Scientist: A tryptophan sits in a helix of our target, the bacterial tRNA threonylcarbamoyladenosine biosynthesis protein TsaE, and a nanobody is modelled against it.

The target sequence is: MKSYLATSEDTEQFGAKLWQVLPPKALVFLQGDLGAGKTTLVRGFLRAGGFSGAIKSPTYTLVEEYSIGTQKIFHFDLYRLSEPEELEWIGINDYFDQNSLCFIEWPTKGAGFLPMPDYEISLMNHGSGRQIIMQTLKNL

The starting nanobody is: QVQLQESGGGLVQAGGSLRLSCAASGNVSSIDAMGWYRQAPGKEREFVAGIFRSHTSYADSVKGRFTISRDNAKNTVYLQMNSLKPEDTAVYYCAALSLIFRKRYWGQGTQVTVSS

In silico complex, binder last:
């Protein structure tokens, strides 16, 4: 699935649509360069679900946790990992084993210590805006 | 700058228990996660247990026998080791991770020897 996002408001609206289509348990990888709109996408998702609190980028905290009713959402940013095996120290798989939806920014920083995602979303520069590509990932 | 000091190692009979401690000092507010690794002679260093916020994790070989815990007031992490086996014989290293400095810190290690 491809879409053009002319503004940050369009990126938030795409995130809002994800609230309606993503299952309550899923692993979602977010690909894109610094400033591509990955956190803006997650903000749109959370606002559409009714979360009204502060939404912070997890770049320095590794993970931010949100609850919306019974729905648990974890938003990771692996940018600052030095080595992928550091995910063992934080018990990353415990987050995935919950009935939760996980967004992971910079998933390549965790290569070898992350499971295959259910979805991959890529944000790329395109003209003055962004192109977004969403894929369902399965190995056969 | 973080310094880690392990203690509590020693010699114990199989089936026995030990408790390891790791005290952190220096810029402790920069620490995001702590854990334990071990290295037996001639083997690669292996993950044992980790703690991050309220989450704990364990290697399969120690799950159910070892418990990691933390006292934030003392900046100290513990590893309670029960039902020890000769295969648990190793040097145990405390480790800490700082995301803001993108750095890993290691203690000097403490020897654990489990006699049959």
């Amino acid at each position: 699935m491809k879409s053009y996002l002319a503004t940050s408001e369009d990126t938030e609206q795409f995130g809002a649509k994800l609230w309606q289509v993503l299952p309550p348990k899923a692993l979602v990888f977010l690909q894109g360069d610094l400033g591509a709109g990955k956190t803006t996408l997650v903000r749109g998702f959370l606002r559409a679900g009714g979360f009204s609190g502060a939404i912070k980028s997890p770049t320095y905290t590794l993970v931010e946790e949100y609850s919306i009713g019974t729905q648990k959402i974890f938003h990771f940013d692996l940018y600052r990992l030095s080595e992928p095996e550091e995910l063992e120290w934080i018990g990353i798989n415990d987050y995935f084993d919950q009935n939760s939806l996980c967004f992971i920014e910079w998933p390549t920083k965790g290569a070898g210590f992350l499971p295959m995602p259910d979805y991959e979303i890529s944000l790329m520069n395109h003209g003055s805006g962004r192109q977004i590509i969403m894929q369902t990932l399965k190995n056969l | 700058q973080v310094q880690l000091q392990e203690s509590g190692g020693g010699l114990v009979q199989a089936g026995g228990s030990l408790r390891l401690s790791c005290a952190a000092s220096g810029n402790v507010s920069s620490i995001d996660a702590m854990g334990w690794y071990r290295q037996a002679p001639g083997k690669e260093r292996e993950f044992v247990a980790g703690i991050f916020r309220s989450h704990t994790s364990y290697a399969d070989s120690v799950k159910g026998r070892f418990t990691i815990s933390r006292d934030n007031a003392k900046n100290t992490v513990y590893l309670q080791m029960n039902s020890l086996k000769p295969e648990d014989t190793a040097v145990y290293y405390c480790a800490a991770l700082s995301l803001i400095f993108r750095k890993r810190y290691w203690g000097q290690g403490t020897q654990v020897t489990v006699s049959s």

How do they meet?

Colleague: That tryptophan is target W89, and binder residues Y37, F47, A95, L97 and R104 surround it. CDR2 reaches target L62, V63, I90 and Y95, while CDR3 runs along target R80 to E86. Numbering is sequential along each chain, with no antibody scheme. All structures and binding changes here are computed, and none is measured at the bench.

Scientist: The starting design is our baseline. Take I51L with R104F. Binder I51 only grazes target W89, while R104 lies against E83, E86 and W89 and forms salt bridges with E85 and E86. Is this mutant predicted to bind more strongly?

Colleague: No, it is predicted to bind far more weakly, and it has no reliable placement on the target. A bulky ring may suit that acidic patch poorly, but the two mutations cannot be separated.

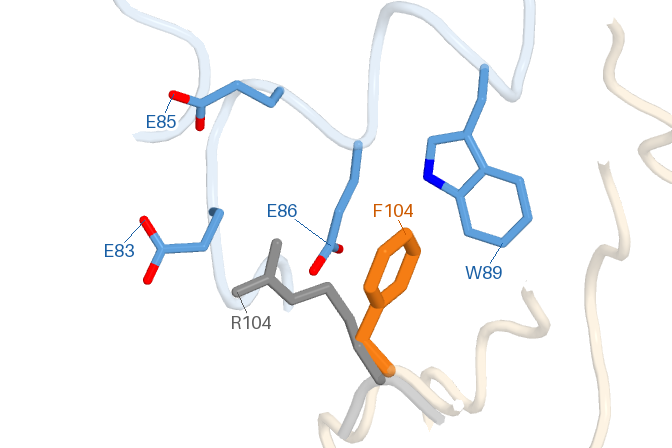
R104F is shown with target E83, E85, E86 and W89, with the old side chain gray, the new one orange and target residues blue. Only one of the repeated predictions is pictured each time, with dashes for its possible hydrogen bonds; the text goes by what most predictions agree on, which may be fewer bonds.

Scientist: Binder G50, in CDR2, hardly meets target W89. True or false: G50S changes predicted binding very little.

Colleague: False; predicted binding deteriorates. The serine rests against W89 and hydrogen-bonds to its backbone, but binder S57 loses its bond to the target E88 backbone, and R104 stops packing against target E83 and E86. Even a small side chain here may disturb how the binder sits.

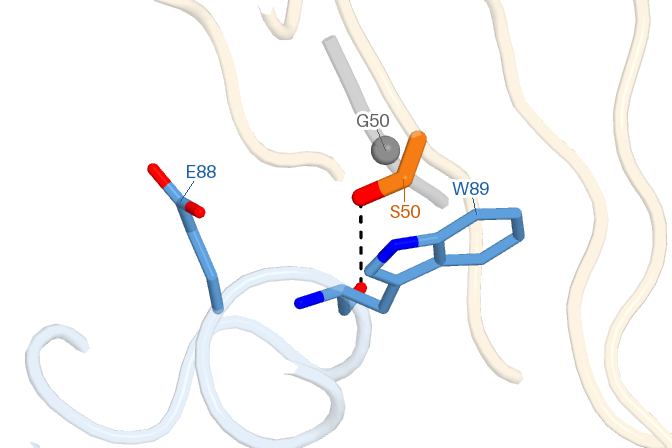
G50S is shown with target E88 and W89.

Scientist: Now H55R with R104T. Binder H55, in CDR2, leans on target Y95, and R104 has those salt bridges to target E85 and E86. Is the prediction an improvement or a regression?

Colleague: An improvement in predicted binding, so both mutations enter the baseline. R55 keeps the packing against Y95 and adds a hydrogen bond to it, while T104 hydrogen-bonds to E86. Binder L99 also gains contact with target T61. Either mutation could be responsible, but the R104 salt bridges appear dispensable in this combination.

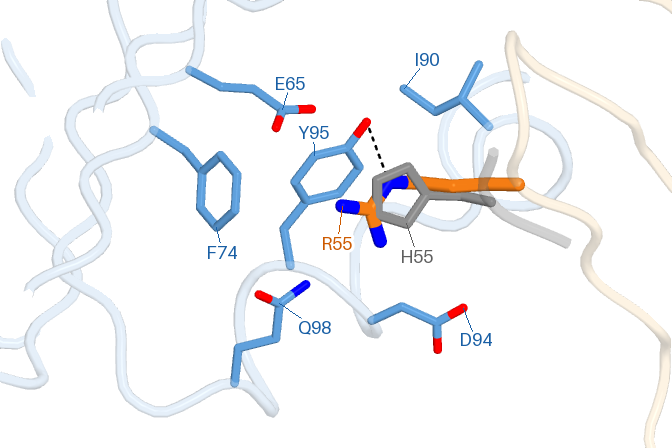
H55R is shown with nearby target residues, including E65, F74 and Y95.

Scientist: Binder S57 now hydrogen-bonds to the backbone of target E88 and W89. S57G: good idea or bad idea?

Colleague: Bad idea; predicted binding drops. Glycine only skims target E88, W89 and G91. Removing the hydroxyl probably costs CDR2 an anchor on that stretch of backbone.

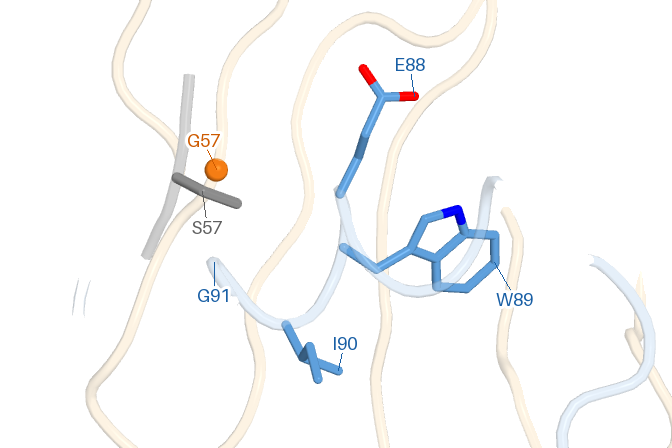
S57G is shown with target E88, W89, I90 and G91.

Scientist: Binder I100, in CDR3, touches target Y60 and bonds through its backbone to target R80. Would I100A strengthen the modelled grip?

Colleague: No, modelled binding stays roughly where it is, and the baseline keeps I100. Alanine gives up Y60 but retains the backbone bond, which suggests that the side-chain contact contributes little.

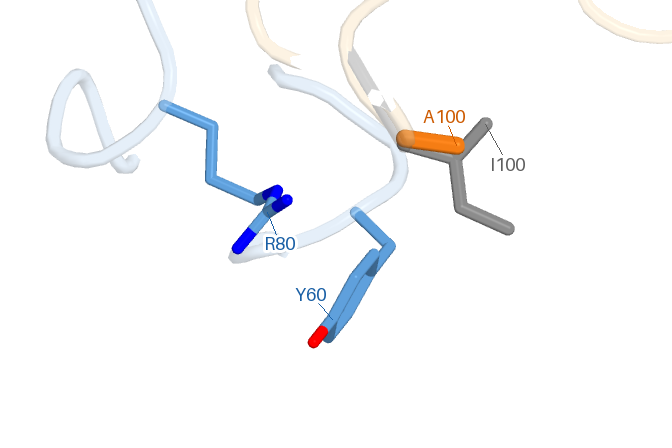
I100A is shown with target Y60 and R80.

Scientist: Consider R55Q with L97R. Binder R55 packs against and hydrogen-bonds to target Y95, and L97, in CDR3, lies against target E86 and W89. Is this mutant expected to bind more strongly?

Colleague: No, it is expected to bind much more weakly. Q55 still touches Y95 but loses the hydrogen bond. R97 keeps the packing and adds a salt bridge with E86 and a hydrogen bond to target S82, yet CDR3 loses contacts with target Y60 and T61. A charge beside the tryptophan may be costly, though R55Q could share the blame.

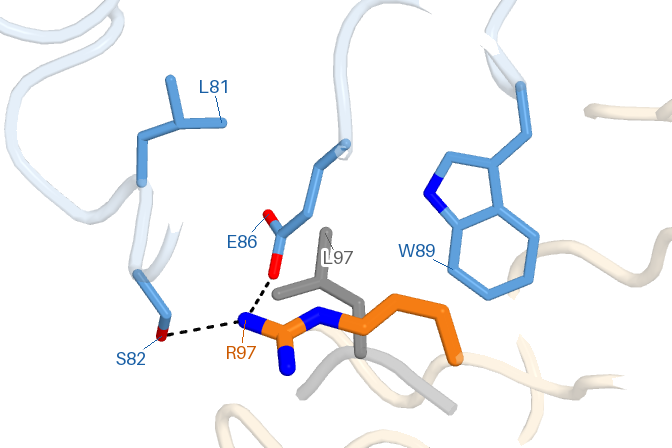
L97R is shown with target L81, S82, E86 and W89.

Scientist: G50K puts lysine where the binder's glycine just brushes target W89. True or false: predicted binding changes very little.

Colleague: False; predicted binding deteriorates sharply. No dependable arrangement of the complex emerges. As with serine, the likely trouble is a lack of room beside W89.

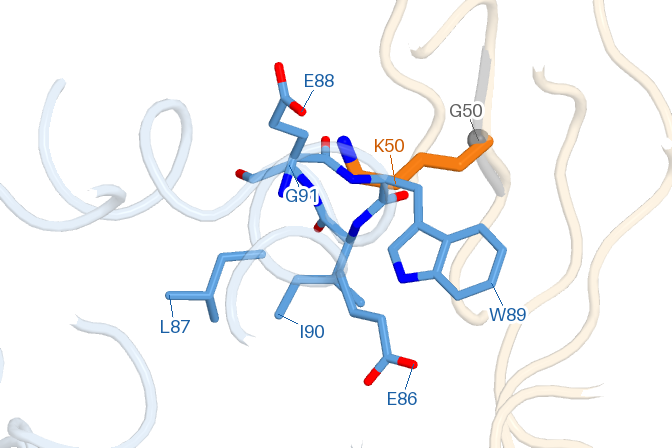
G50K is laid onto the earlier design's pose, beside target residues E86 through G91.

Scientist: What about L97Y with L99Q? Binder L97 contacts target E86 and W89. L99 nestles against target T61, L62 and R80, with a backbone bond to R80. Improvement or regression?

Colleague: A large predicted regression, with a pose too uncertain to read contacts from. Tyrosine may crowd W89, and glutamine may spoil nonpolar packing at L62, but this mutant isolates neither effect.

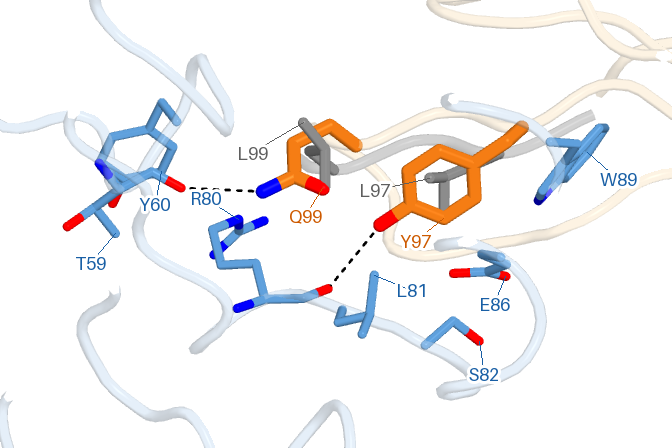
L97Y and L99Q are shown with target residues including Y60, R80, E86 and W89.

Scientist: G50R replaces that same binder glycine at the edge of target W89. Good idea or bad idea?

Colleague: Bad idea; computed binding falls steeply, and the binder cannot be placed with confidence. Target glutamates lie nearby, but attraction to them presumably cannot make up for a side chain that does not fit.

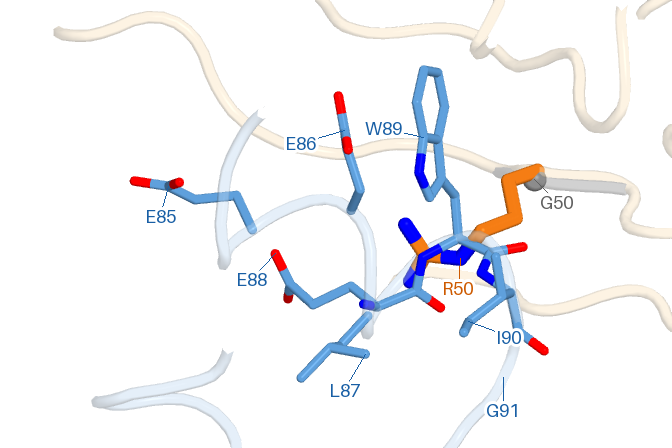
G50R is laid onto the earlier design's pose, beside target residues E85 through G91.

Scientist: Binder G35, in CDR1, scarcely reaches target W89, and I100 has its contacts with target Y60 and R80. Would G35R with I100D strengthen the modelled grip?

Colleague: No, it greatly weakens the modelled grip. R35 presses against target E88 and W89 and bonds to the E88 backbone, and D100 forms a salt bridge with R80. However, binder F47 loses both E88 and W89. Arginine may be displacing that ring, although the aspartate's part is unresolved.

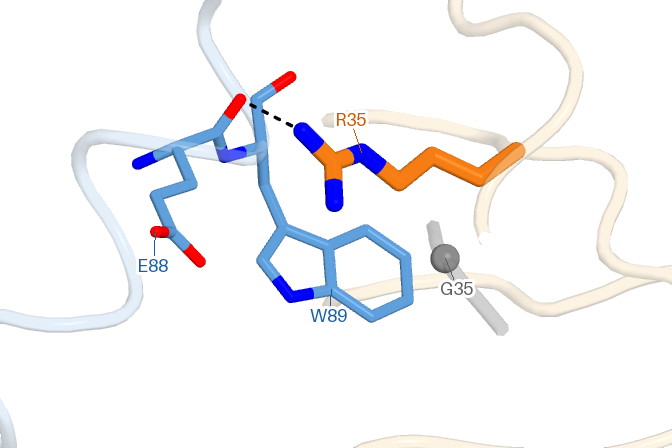
G35R is shown with target E88 and W89.

Scientist: And G35I alone, replacing that faint contact with target W89? Is it predicted to bind more strongly?

Colleague: No, the prediction is far weaker binding. Isoleucine does pack against W89, but binder A95 loses W89, F52 loses target L62, and L99 loses its backbone bond to target R80. The branched side chain probably acts as a wedge, disturbing contacts well beyond its own.

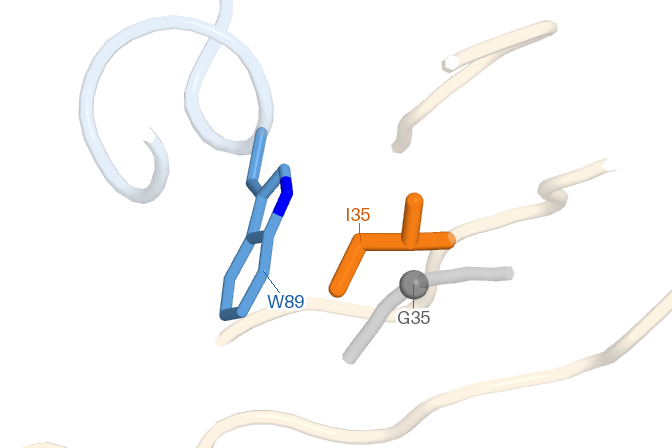
G35I is shown with target W89.

Scientist: Binder L97 rests against target E86 and W89. True or false: L97K changes predicted binding very little.

Colleague: False; predicted binding deteriorates. Lysine keeps that packing, forms a salt bridge with E86, and hydrogen-bonds to target S82 and the R80 backbone. The contacts alone do not explain the loss. Stripping water from a charge beside W89 may cost more than the new bonds repay, which would also fit the mutant containing L97R.

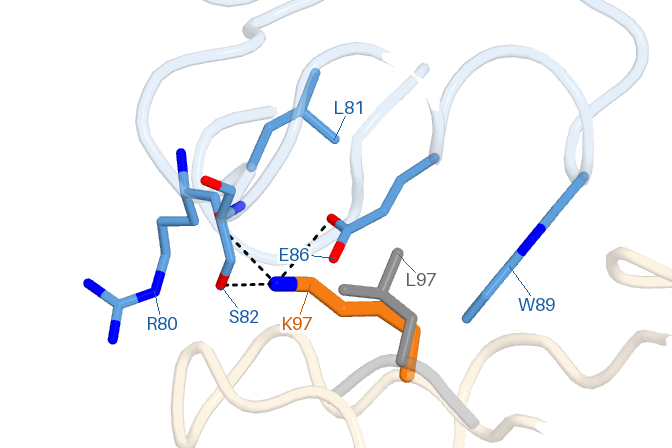
L97K is shown with target R80, L81, S82, E86 and W89.

Scientist: Binder R53, in CDR2, hydrogen-bonds to the backbone of target T61 and V63. Is R53K an improvement or a regression?

Colleague: Neither; it is predicted to perform on par, so R53 stays. Lysine loses those bonds and lies against V63 instead, while binder A33 gains contact with target W89. Perhaps the bonds matter little, or the new packing offsets them.

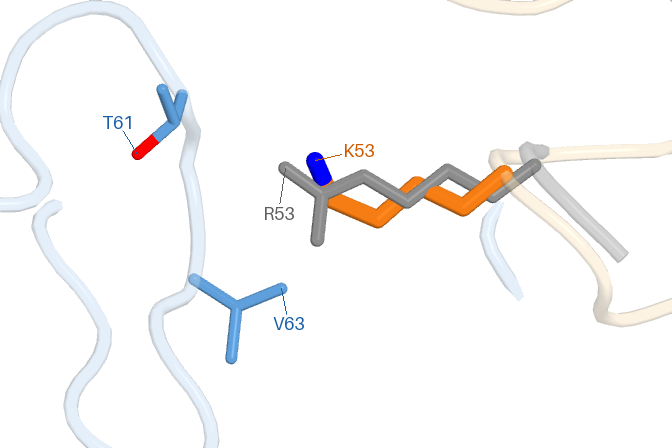
R53K is shown with target T61 and V63.

Scientist: Back to the binder leucine against target E86 and W89. L97M: good idea or bad idea?

Colleague: Good idea; predicted affinity rises, and M97 joins the baseline. Methionine touches the same residues, and binder I100 actually loses target Y60, so the contacts offer no clear explanation. A flexible, unbranched, uncharged side chain may simply follow the tryptophan's surface better.

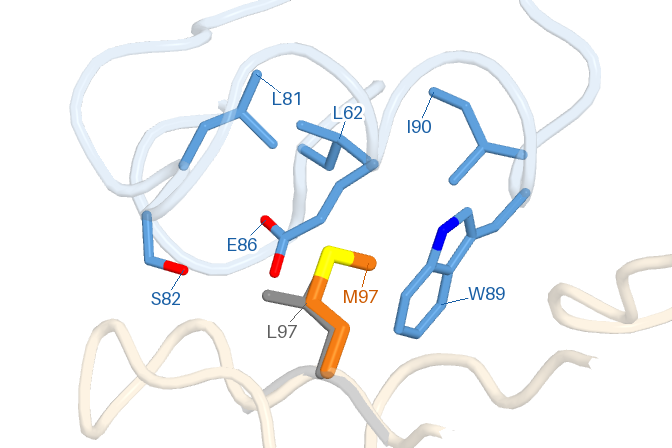
L97M is shown with target residues including L62, L81, E86 and W89.

Scientist: Binder G35 still makes only glancing contact with target W89. Would G35S strengthen the modelled grip?

Colleague: Yes, it strengthens modelled binding, and S35 is carried into the baseline. Serine packs against W89 with no contacts lost elsewhere. It seems to fill a small gap that cannot comfortably take isoleucine or arginine.

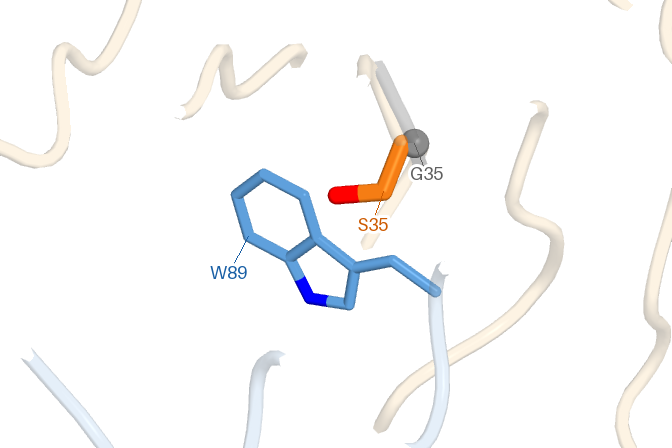
G35S is shown with target W89.

Scientist: Now G50M with R102W. Binder G50 grazes target W89. R102, in CDR3, bonds to the target Y79 backbone and packs against R80, though its charge lies close to those of target R80 and K109. Is this mutant predicted to bind more strongly?

Colleague: No, it is predicted to bind far more weakly, with no trustworthy pose. Given the other mutations at position 50, methionine alone could account for that, so the effect of R102W remains unknown.

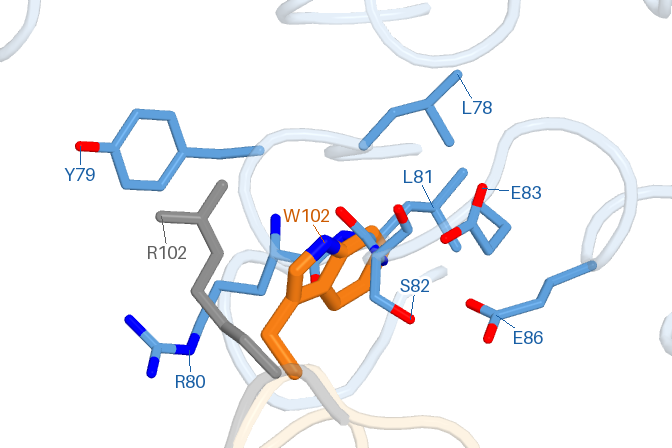
R102W is laid onto the earlier design's pose, beside target residues including Y79, R80 and S82.

Scientist: Binder S57 bonds to the backbone of target E88 and W89. True or false: S57N changes predicted binding very little.

Colleague: True; the prediction is about level, and S57 stays. Asparagine keeps the E88 bond, loses the one to W89 and touches target G91. Alongside S57G, this suggests that the position needs a side chain able to hydrogen-bond to that backbone.

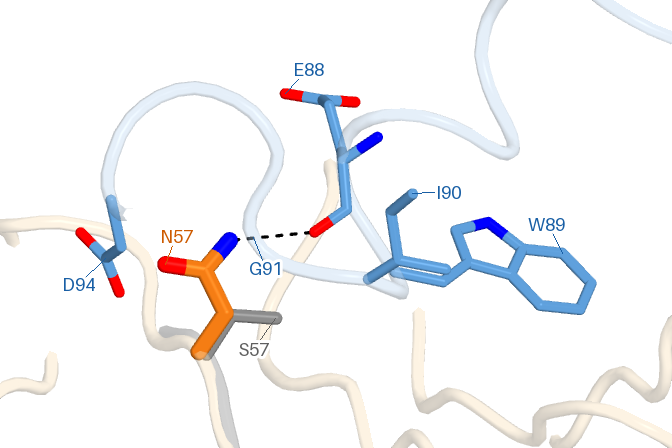
S57N is shown with target E88, W89, I90, G91 and D94.

Scientist: Which design comes out best overall?

Colleague: The one carrying G35S, H55R, L97M and R104T. It is predicted to bind far better than the start, and its interface is modelled with confidence.

Its sequence is: QVQLQESGGGLVQAGGSLRLSCAASGNVSSIDAMSWYRQAPGKEREFVAGIFRSRTSYADSVKGRFTISRDNAKNTVYLQMNSLKPEDTAVYYCAAMSLIFRKTYWGQGTQVTVSS

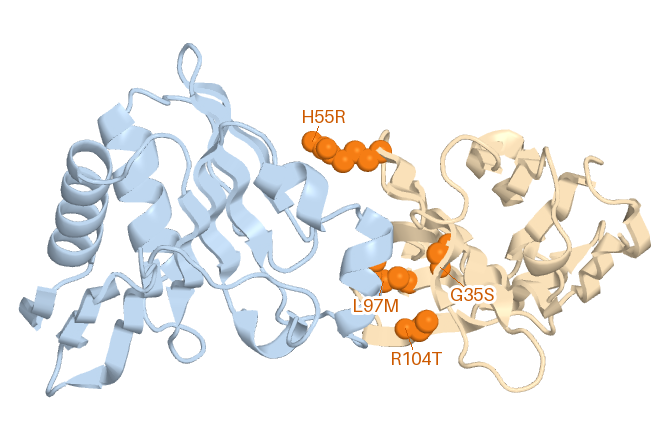
The whole final complex is shown with the target pale blue, the binder pale orange and the side chains that differ from the start as orange spheres.

Scientist: So what does this target want from a binder?

Colleague: The predictions favor a snug, uncharged pocket around target W89. Binder Y37, F47 and A95 line it, though no mutant tests them. Methionine is preferred at 97, a small serine at 35, and glycine at 50.

Around the pocket, they favor serine or asparagine at binder 57 to bond with the target E88 backbone. Binder R55 and T104 are favored as a pair: in the final model, R55 reaches target Y95 and E65, and T104 bonds to target S82 and E86. Binder F52 and L99 supply nonpolar packing at target L62, and the CDR3 backbone bonds to target R80. Binder position 53 tolerates lysine, and 100 tolerates alanine.

The predictions argue against adding a side chain at binder 50, bulk at 35, positive charge at 97 or glycine at 57. A new salt bridge or hydrogen bond does not appear to compensate for a poorer fit around the tryptophan.